# Reading a minibinder's interface with RecX

The starting design is an 85-residue helical minibinder that lays its third helix against the regulatory protein RecX, supported by its second helix and the loop between them.

Target sequence: MAFYSRGRRPLAEEEKSTDAAKARTRAMELLAGQELSSGQLYERLNRRYTQQTSAAVVAEMVQREYINDARYAETCAHALLAAKKSRRAAAQNLRQKGLAAGEIQQALDAVYTPDASGEDPELEAAAALVEGHYRKKLEAGRRDLVIAALQRRGFSYSIIKEAIRRIEEE

Starting design: SETRERFKAEIEEIKAKLRAAIELTKDNPDAADRRALSQQLIDNGDELLRTVVSELEKGLGVGGMERRLEILKTMAEQLLAKARQ

Predicted starting complex, target first:
Amino acid sequence: MAFYSRGRRPLAEEEKSTDAAKARTRAMELLAGQELSSGQLYERLNRRYTQQTSAAVVAEMVQREYINDARYAETCAHALLAAKKSRRAAAQNLRQKGLAAGEIQQALDAVYTPDASGEDPELEAAAALVEGHYRKKLEAGRRDLVIAALQRRGFSYSIIKEAIRRIEEE
Amino acid sequence: SETRERFKAEIEEIKAKLRAAIELTKDNPDAADRRALSQQLIDNGDELLRTVVSELEKGLGVGGMERRLEILKTMAEQLLAKARQ
């Protein structure tokens, strides 16, 4: 997946550099400006550096703790839940950030987990969307439109039904 | 908060080193790329502080921002040391 291909086009493999010192400097420049996953950094380096050189530098950045995919995934998952994303939409977003499936699952399990009261944060997110964006459609009898909209956002039907029930019974 | 003030103080120290590196090399045409990088890192420091304030307002952790701070500090020290050669 070429998240950053719209800038500079990758070199042919035989044209790529093996200069680890230059690749390291480039990696640090990139990481100073933004948080990246190991997958994202690899893709940026591999545009101009060989697979072996890119992988070695990424491994070094992980060893130095300049990259921590698990921490990054959890931080992003918290922001995605705060933005009222379904678990499915959050998983898709995290995949686009170059995170591995195991780290995505761990982050979503940690963040999309019921609180001490047993309240499901994904249900809370869906209910907030119904209240903030779709109440008028419900009052107009257009539950079908609200269901379709929340399905497009990736919520399961069981979550959608409960979110609507909660708002309609208030 | 203590966290916000610590980041602010460390970022200002980093920026001071980067400004010094720029000033020490202002008449050296061979250092133009290093001056541009130093200025980019100053801008990155300002963005980092804004991000810290924003994430703290949302009650989010700052772990990734600690990493960025350490990278900025390391690069600023390297650029200043190079400028003094």

Residues labelled "target" belong to RecX, and all others to the binder. At the center, I71 nestles among target M28, L31, A32 and Y66. Around it, L72 meets target A32, T74 and M75 cover target M28, and M75 and L37 touch target E29. R68 hydrogen-bonds to the backbone of target G33 and lies against target Q34. R67 rests on target Y66, close to the positive target R71, while L60 in the loop reaches target H78.

All structures and binding effects here are computed rather than measured. Each design is built from, and compared with, the best so far, called the parent.

## The contact face of helix 3

Is the R67K design predicted to bind more poorly than its parent?

Prediction: No, it binds better. Arginine at this position sits near the like charge of target R71. Lysine packs against that residue and target E65, forming a salt bridge with the latter, and E70 gains contact with target Y66. The smaller charged group may fit more comfortably between an acid and a base. R67K is carried forward.

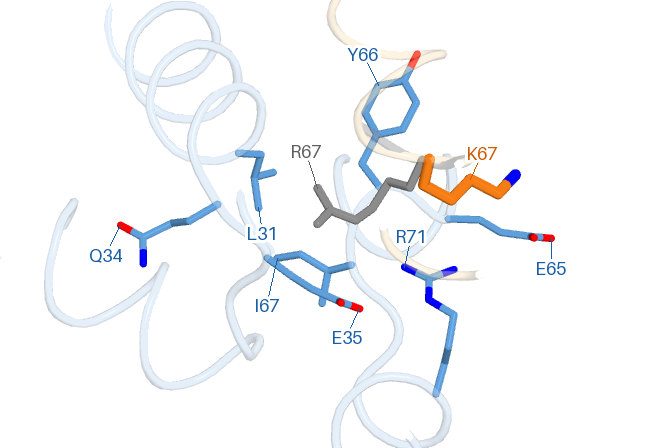
R67K among target L31, Q34, E35, E65, Y66, I67 and R71, with the old side chain gray, the new one orange and target residues blue. The close-ups each come from a single predicted structure, whose polar contacts are dashed; the description keeps to bonds found in a majority of the models.

Should R68K be a priority when choosing binders to make?

Prediction: No, modelled binding falls sharply. Lysine touches target A32 and Q34 but lacks arginine's hydrogen bond to the backbone of target G33, and L72 loses contact with target A32. Since the charge is unchanged, arginine's reach and hydrogen-bonding geometry probably matter.

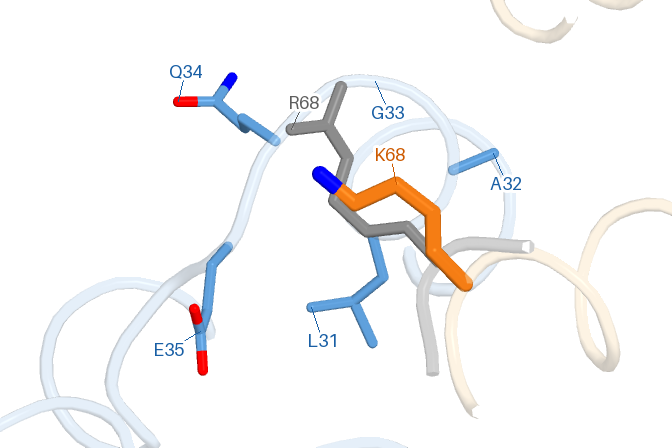
R68K beside target L31, A32, G33, Q34 and E35.

Is the design combining G64Q and I71F better, worse or tied?

Prediction: Far worse. In the parent, G64 grazes target E35 and R71, and I71 fills the central patch. With both enlarged, the binder cannot be placed reliably. Crowding is plausible, but neither change can be blamed alone.

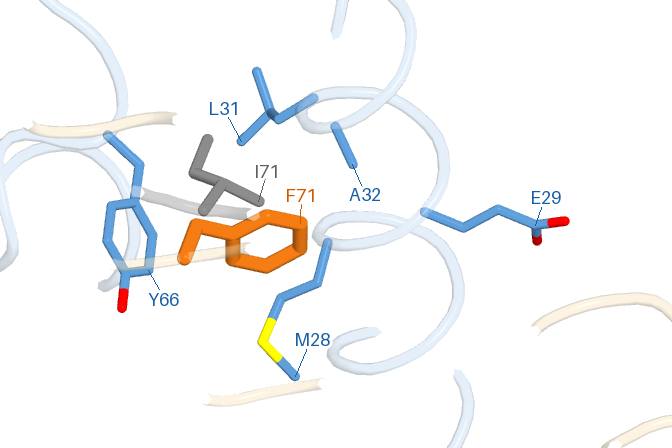
I71F with target M28, E29, L31, A32 and Y66.

Are I71N and T74Y tolerated together without loss of predicted affinity?

Prediction: No, much of it is lost. Asparagine puts a polar amide where isoleucine makes hydrophobic contacts, and tyrosine adds a ring where threonine only brushes target M28 and Y66. Either could hurt, and no dependable bound structure emerges to distinguish them.

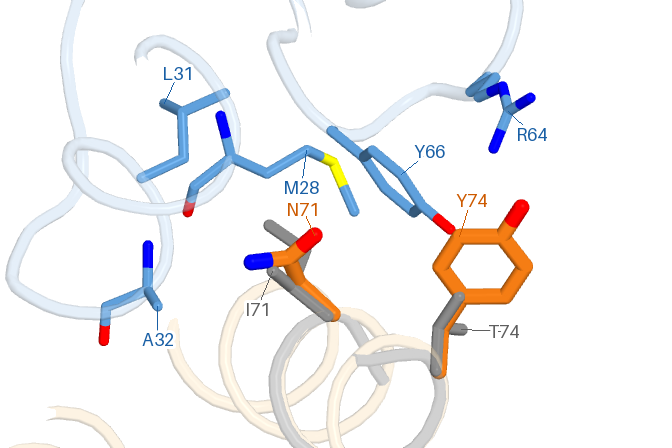
I71N and T74Y laid onto the parent's pose, with target M28, L31, A32, R64 and Y66.

## Helix 2 and the rim

What is the expected binding outcome of E55L?

Prediction: Probably improved binding. Neither glutamate nor leucine at this helix 2 position keeps steady contact with RecX, although R68 gains a hydrogen bond to the backbone of target A32. The benefit is presumably indirect, perhaps through how the helices settle. E55L joins the parent.

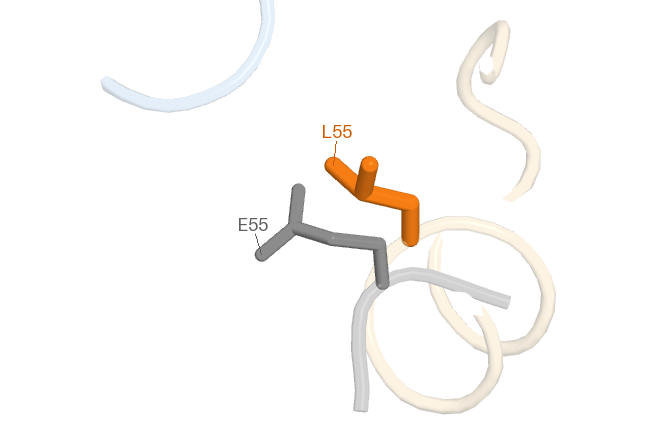
E55L, with no target residue near enough to draw.

Is the E70L design expected to be a poorer binder than the parent?

Prediction: Yes, much poorer. Glutamate on helix 3 only skims target Y66, whereas leucine packs against it. That closer contact does not explain the loss.

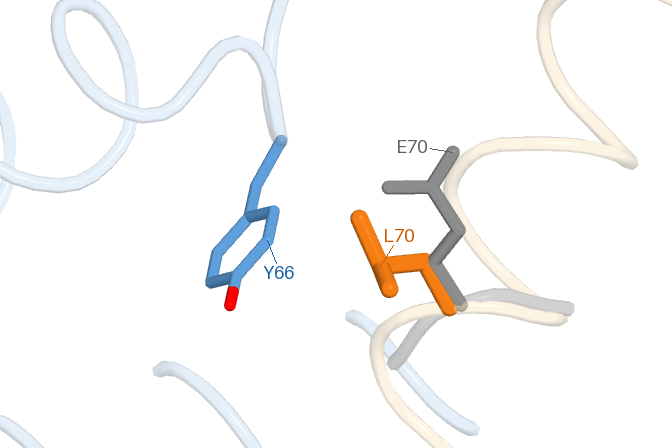
E70L next to target Y66.

Does E70K deserve priority for making?

Prediction: No, computed binding drops steeply. Lysine also lies more fully against target Y66, while N44 loses a contact it has with target A32 in the parent. Both a neutral and a positive replacement fare badly, suggesting that the negative charge is useful despite little direct contact.

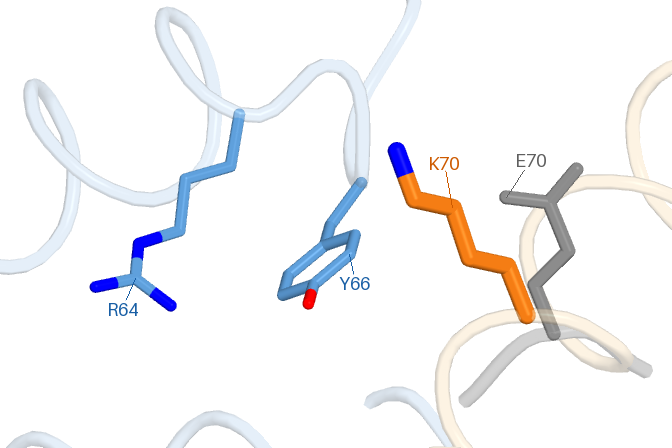
E70K near target R64 and Y66.

Which tag fits E47R: better, worse or tie?

Prediction: Tie. Glutamate and arginine alike make only glancing contact from helix 2 with target G33, which may be why reversing the charge matters so little. The parent keeps E47.

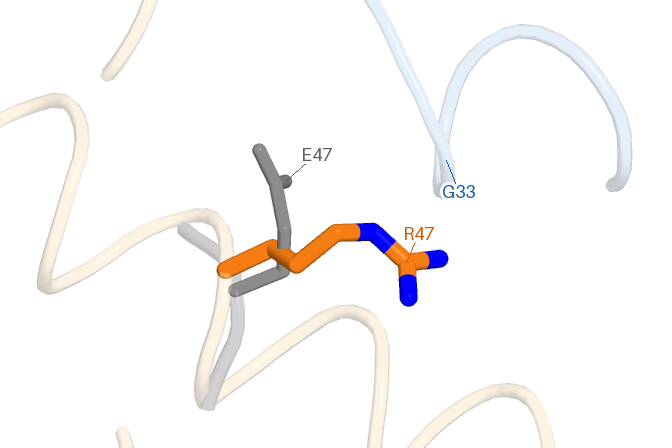
E47R near target G33.

## Around target A32

Is L72I tolerated without loss of modelled affinity?

Prediction: Yes, and it even improves. Both isomers pack from helix 3 against target A32, so the contacts leave the gain unexplained. Isoleucine's branch nearer the backbone may suit this small side chain. L72I is kept.

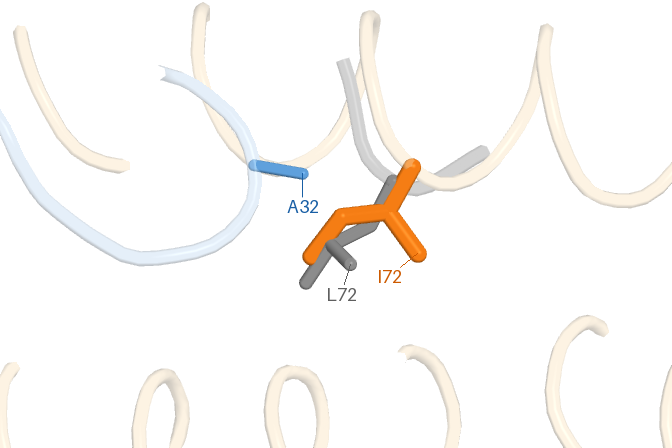
L72I against target A32.

What should N44D be expected to do to binding?

Prediction: Probably diminish it greatly. Asparagine on helix 2 rests against target A32, but the aspartate design has no trustworthy placement. The two are similar in size, so the likely cost is bringing a charge against a nonpolar side chain, or losing the amide's hydrogen-bond donor.

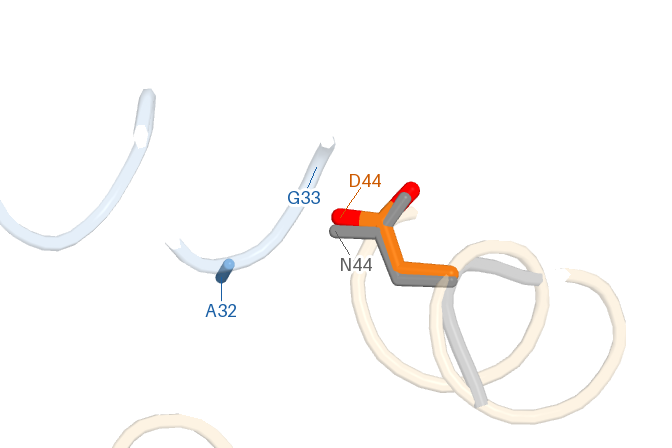
N44D laid onto the parent's pose, beside target A32 and G33.

Is the design with R68F and I71L predicted to be a poorer binder?

Prediction: Yes, by a wide margin. The parent's R68 hydrogen-bonds to the backbone of target A32 and G33, which a phenylalanine side chain cannot do. Leucine keeps position 71 hydrophobic but alters its shape. The bound arrangement is uncertain, and the two effects cannot be separated.

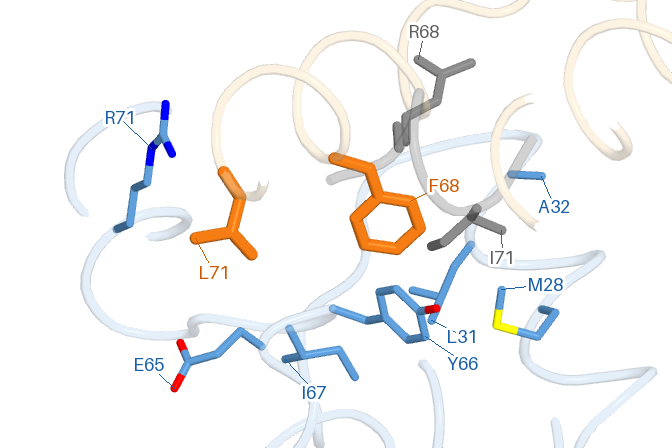
R68F and I71L with target M28, L31, A32, E65, Y66, I67 and R71.

## The loop and the start of helix 3

Should a design pairing L41A with G64E be prioritized?

Prediction: No, expected binding falls a long way. Alanine gives up L41's light touch on target A32, and glutamate at 64 presses against the like-charged target E35. Q40 gains a hydrogen bond to target E29, but N44 leaves target A32 and L60 leaves target H78. K67 loses its salt bridge and nears the charge of target R71. Repulsion may shift the binder, though this pair does not isolate the cause.

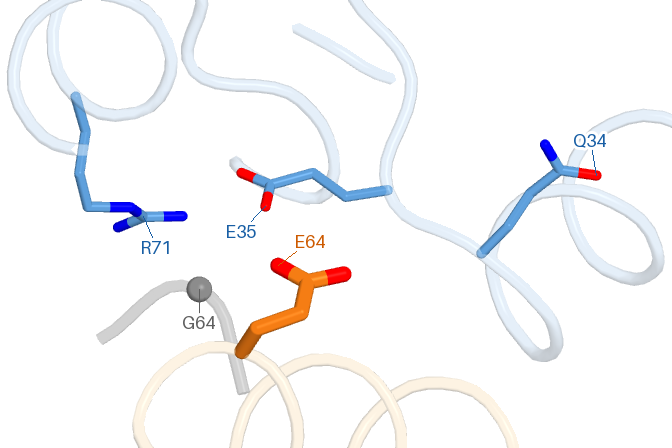
G64E with target Q34, E35 and R71.

Does G64D come out better, worse or tied?

Prediction: Much worse. Where glycine makes only faint contact, aspartate forms a salt bridge with target R71 and a hydrogen bond to target T75. However, it also sits near the negative target E35, and R68, though now packed against target A32, loses both backbone hydrogen bonds. The new contacts apparently fail to repay those costs.

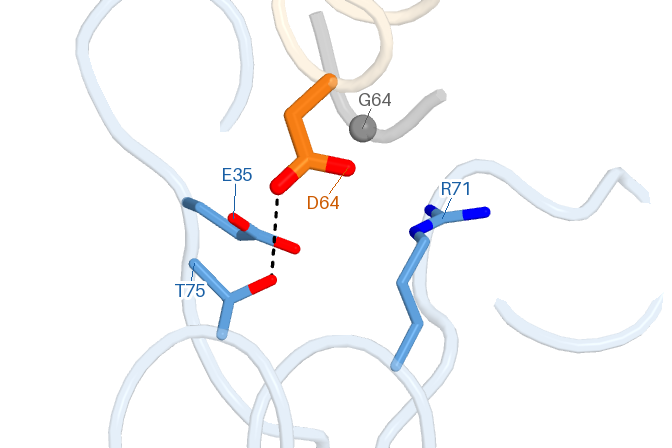
G64D among target E35, R71 and T75.

Can the binder take G63A without losing predicted affinity?

Prediction: Yes, it stays about the same. Like glycine, alanine only grazes target R71, so there seems to be room for a methyl group but little for it to do. The parent retains G63.

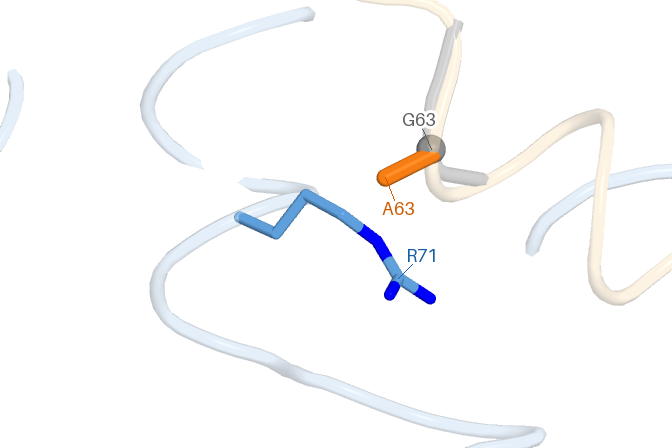
G63A near target R71.

What binding outcome is expected from the reversal K67R?

Prediction: Probably diminished binding. Arginine keeps the salt bridge to target E65, but loses lysine's packing on that residue and again approaches the like charge of target R71. Lysine's advantage therefore seems to lie in fit and charge placement, beyond simply having a salt bridge. K67 stays.

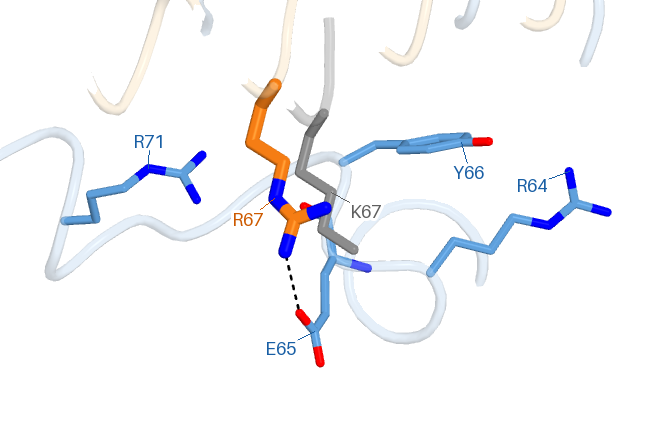
K67R with target R64, E65, Y66 and R71.

Do E47D and L60I together make a poorer modelled binder than the parent?

Prediction: No, a better one. Position 47 still just brushes target G33. In the loop, isoleucine extends leucine's contact with target H78 to include target T75 and A79, and R68 gains packing on target A32. The broader loop contact is a plausible explanation, but neither change is tested alone. Both are carried forward.

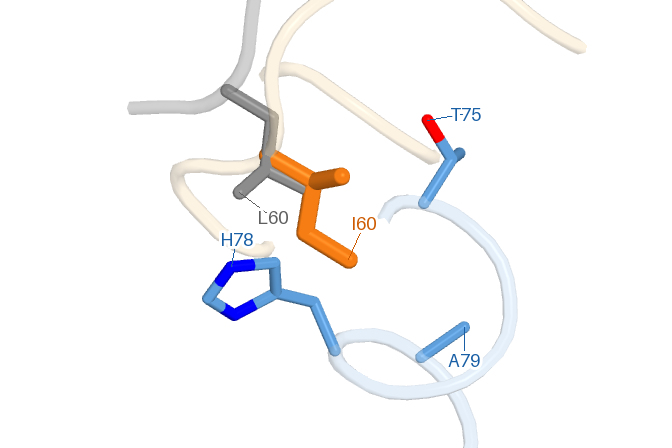
L60I against target T75, H78 and A79.

Should G64E, made alone on this parent, be prioritized?

Prediction: No, computed binding falls heavily. Glutamate packs against target E35 and R71, which glycine hardly reaches, bringing two acids together. E70 gains contact with target Y66 while K67 loses its own, and R68 loses both backbone hydrogen bonds. As with aspartate, added bulk and negative charge here appear to unseat R68.

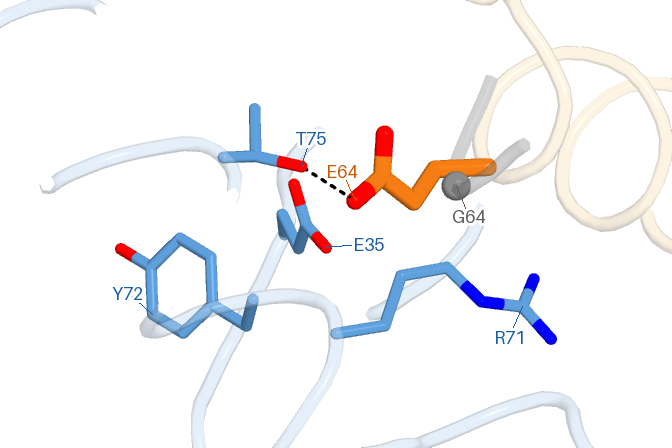
G64E with target E35, R71, Y72 and T75.

## The whole interface

The best design carries E47D, E55L, L60I, R67K and L72I. It is predicted to bind far better than the start, with a confidently modelled interface.

Final design: SETRERFKAEIEEIKAKLRAAIELTKDNPDAADRRALSQQLIDNGDDLLRTVVSLLEKGIGVGGMEKRLEIIKTMAEQLLAKARQ

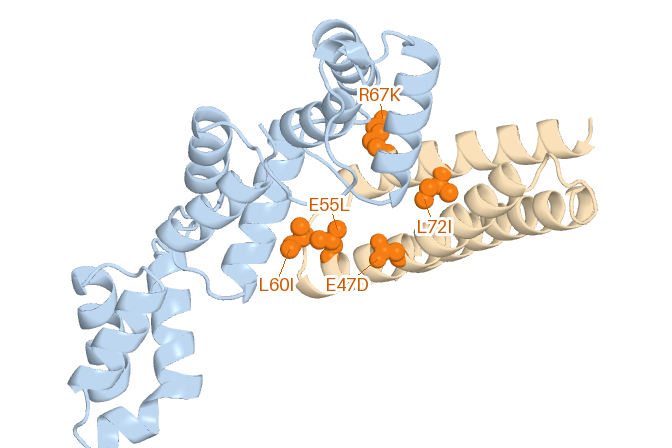
The final complex, with the target pale blue, the binder pale orange and side chains that differ from the start as orange spheres.

The predictions favor a hydrophobic center: I71 on target M28, L31, A32 and Y66, I72 on target A32, and M75 on target M28 and E29. Helix 2 supports it with L37 on target E29 and a neutral N44 on target A32. Beside this center, they favor arginine at 68 to bond with the backbone of target A32 and G33, and lysine at 67 to pair with target E65.

Farther out, the favored design has isoleucine at 60 against target T75, H78 and A79, along with glycine at 64, glutamate at 70 and, away from the target, leucine at 55. Positions 47 and 63 accept the changes tried.

The predictions argue against an acid at 44 or 64, lysine at 68, and leucine or lysine at 70. Every design replacing I71 also fares badly, though each carries a second change. A new contact is best judged together with whatever it displaces, especially the hydrogen bonds of R68.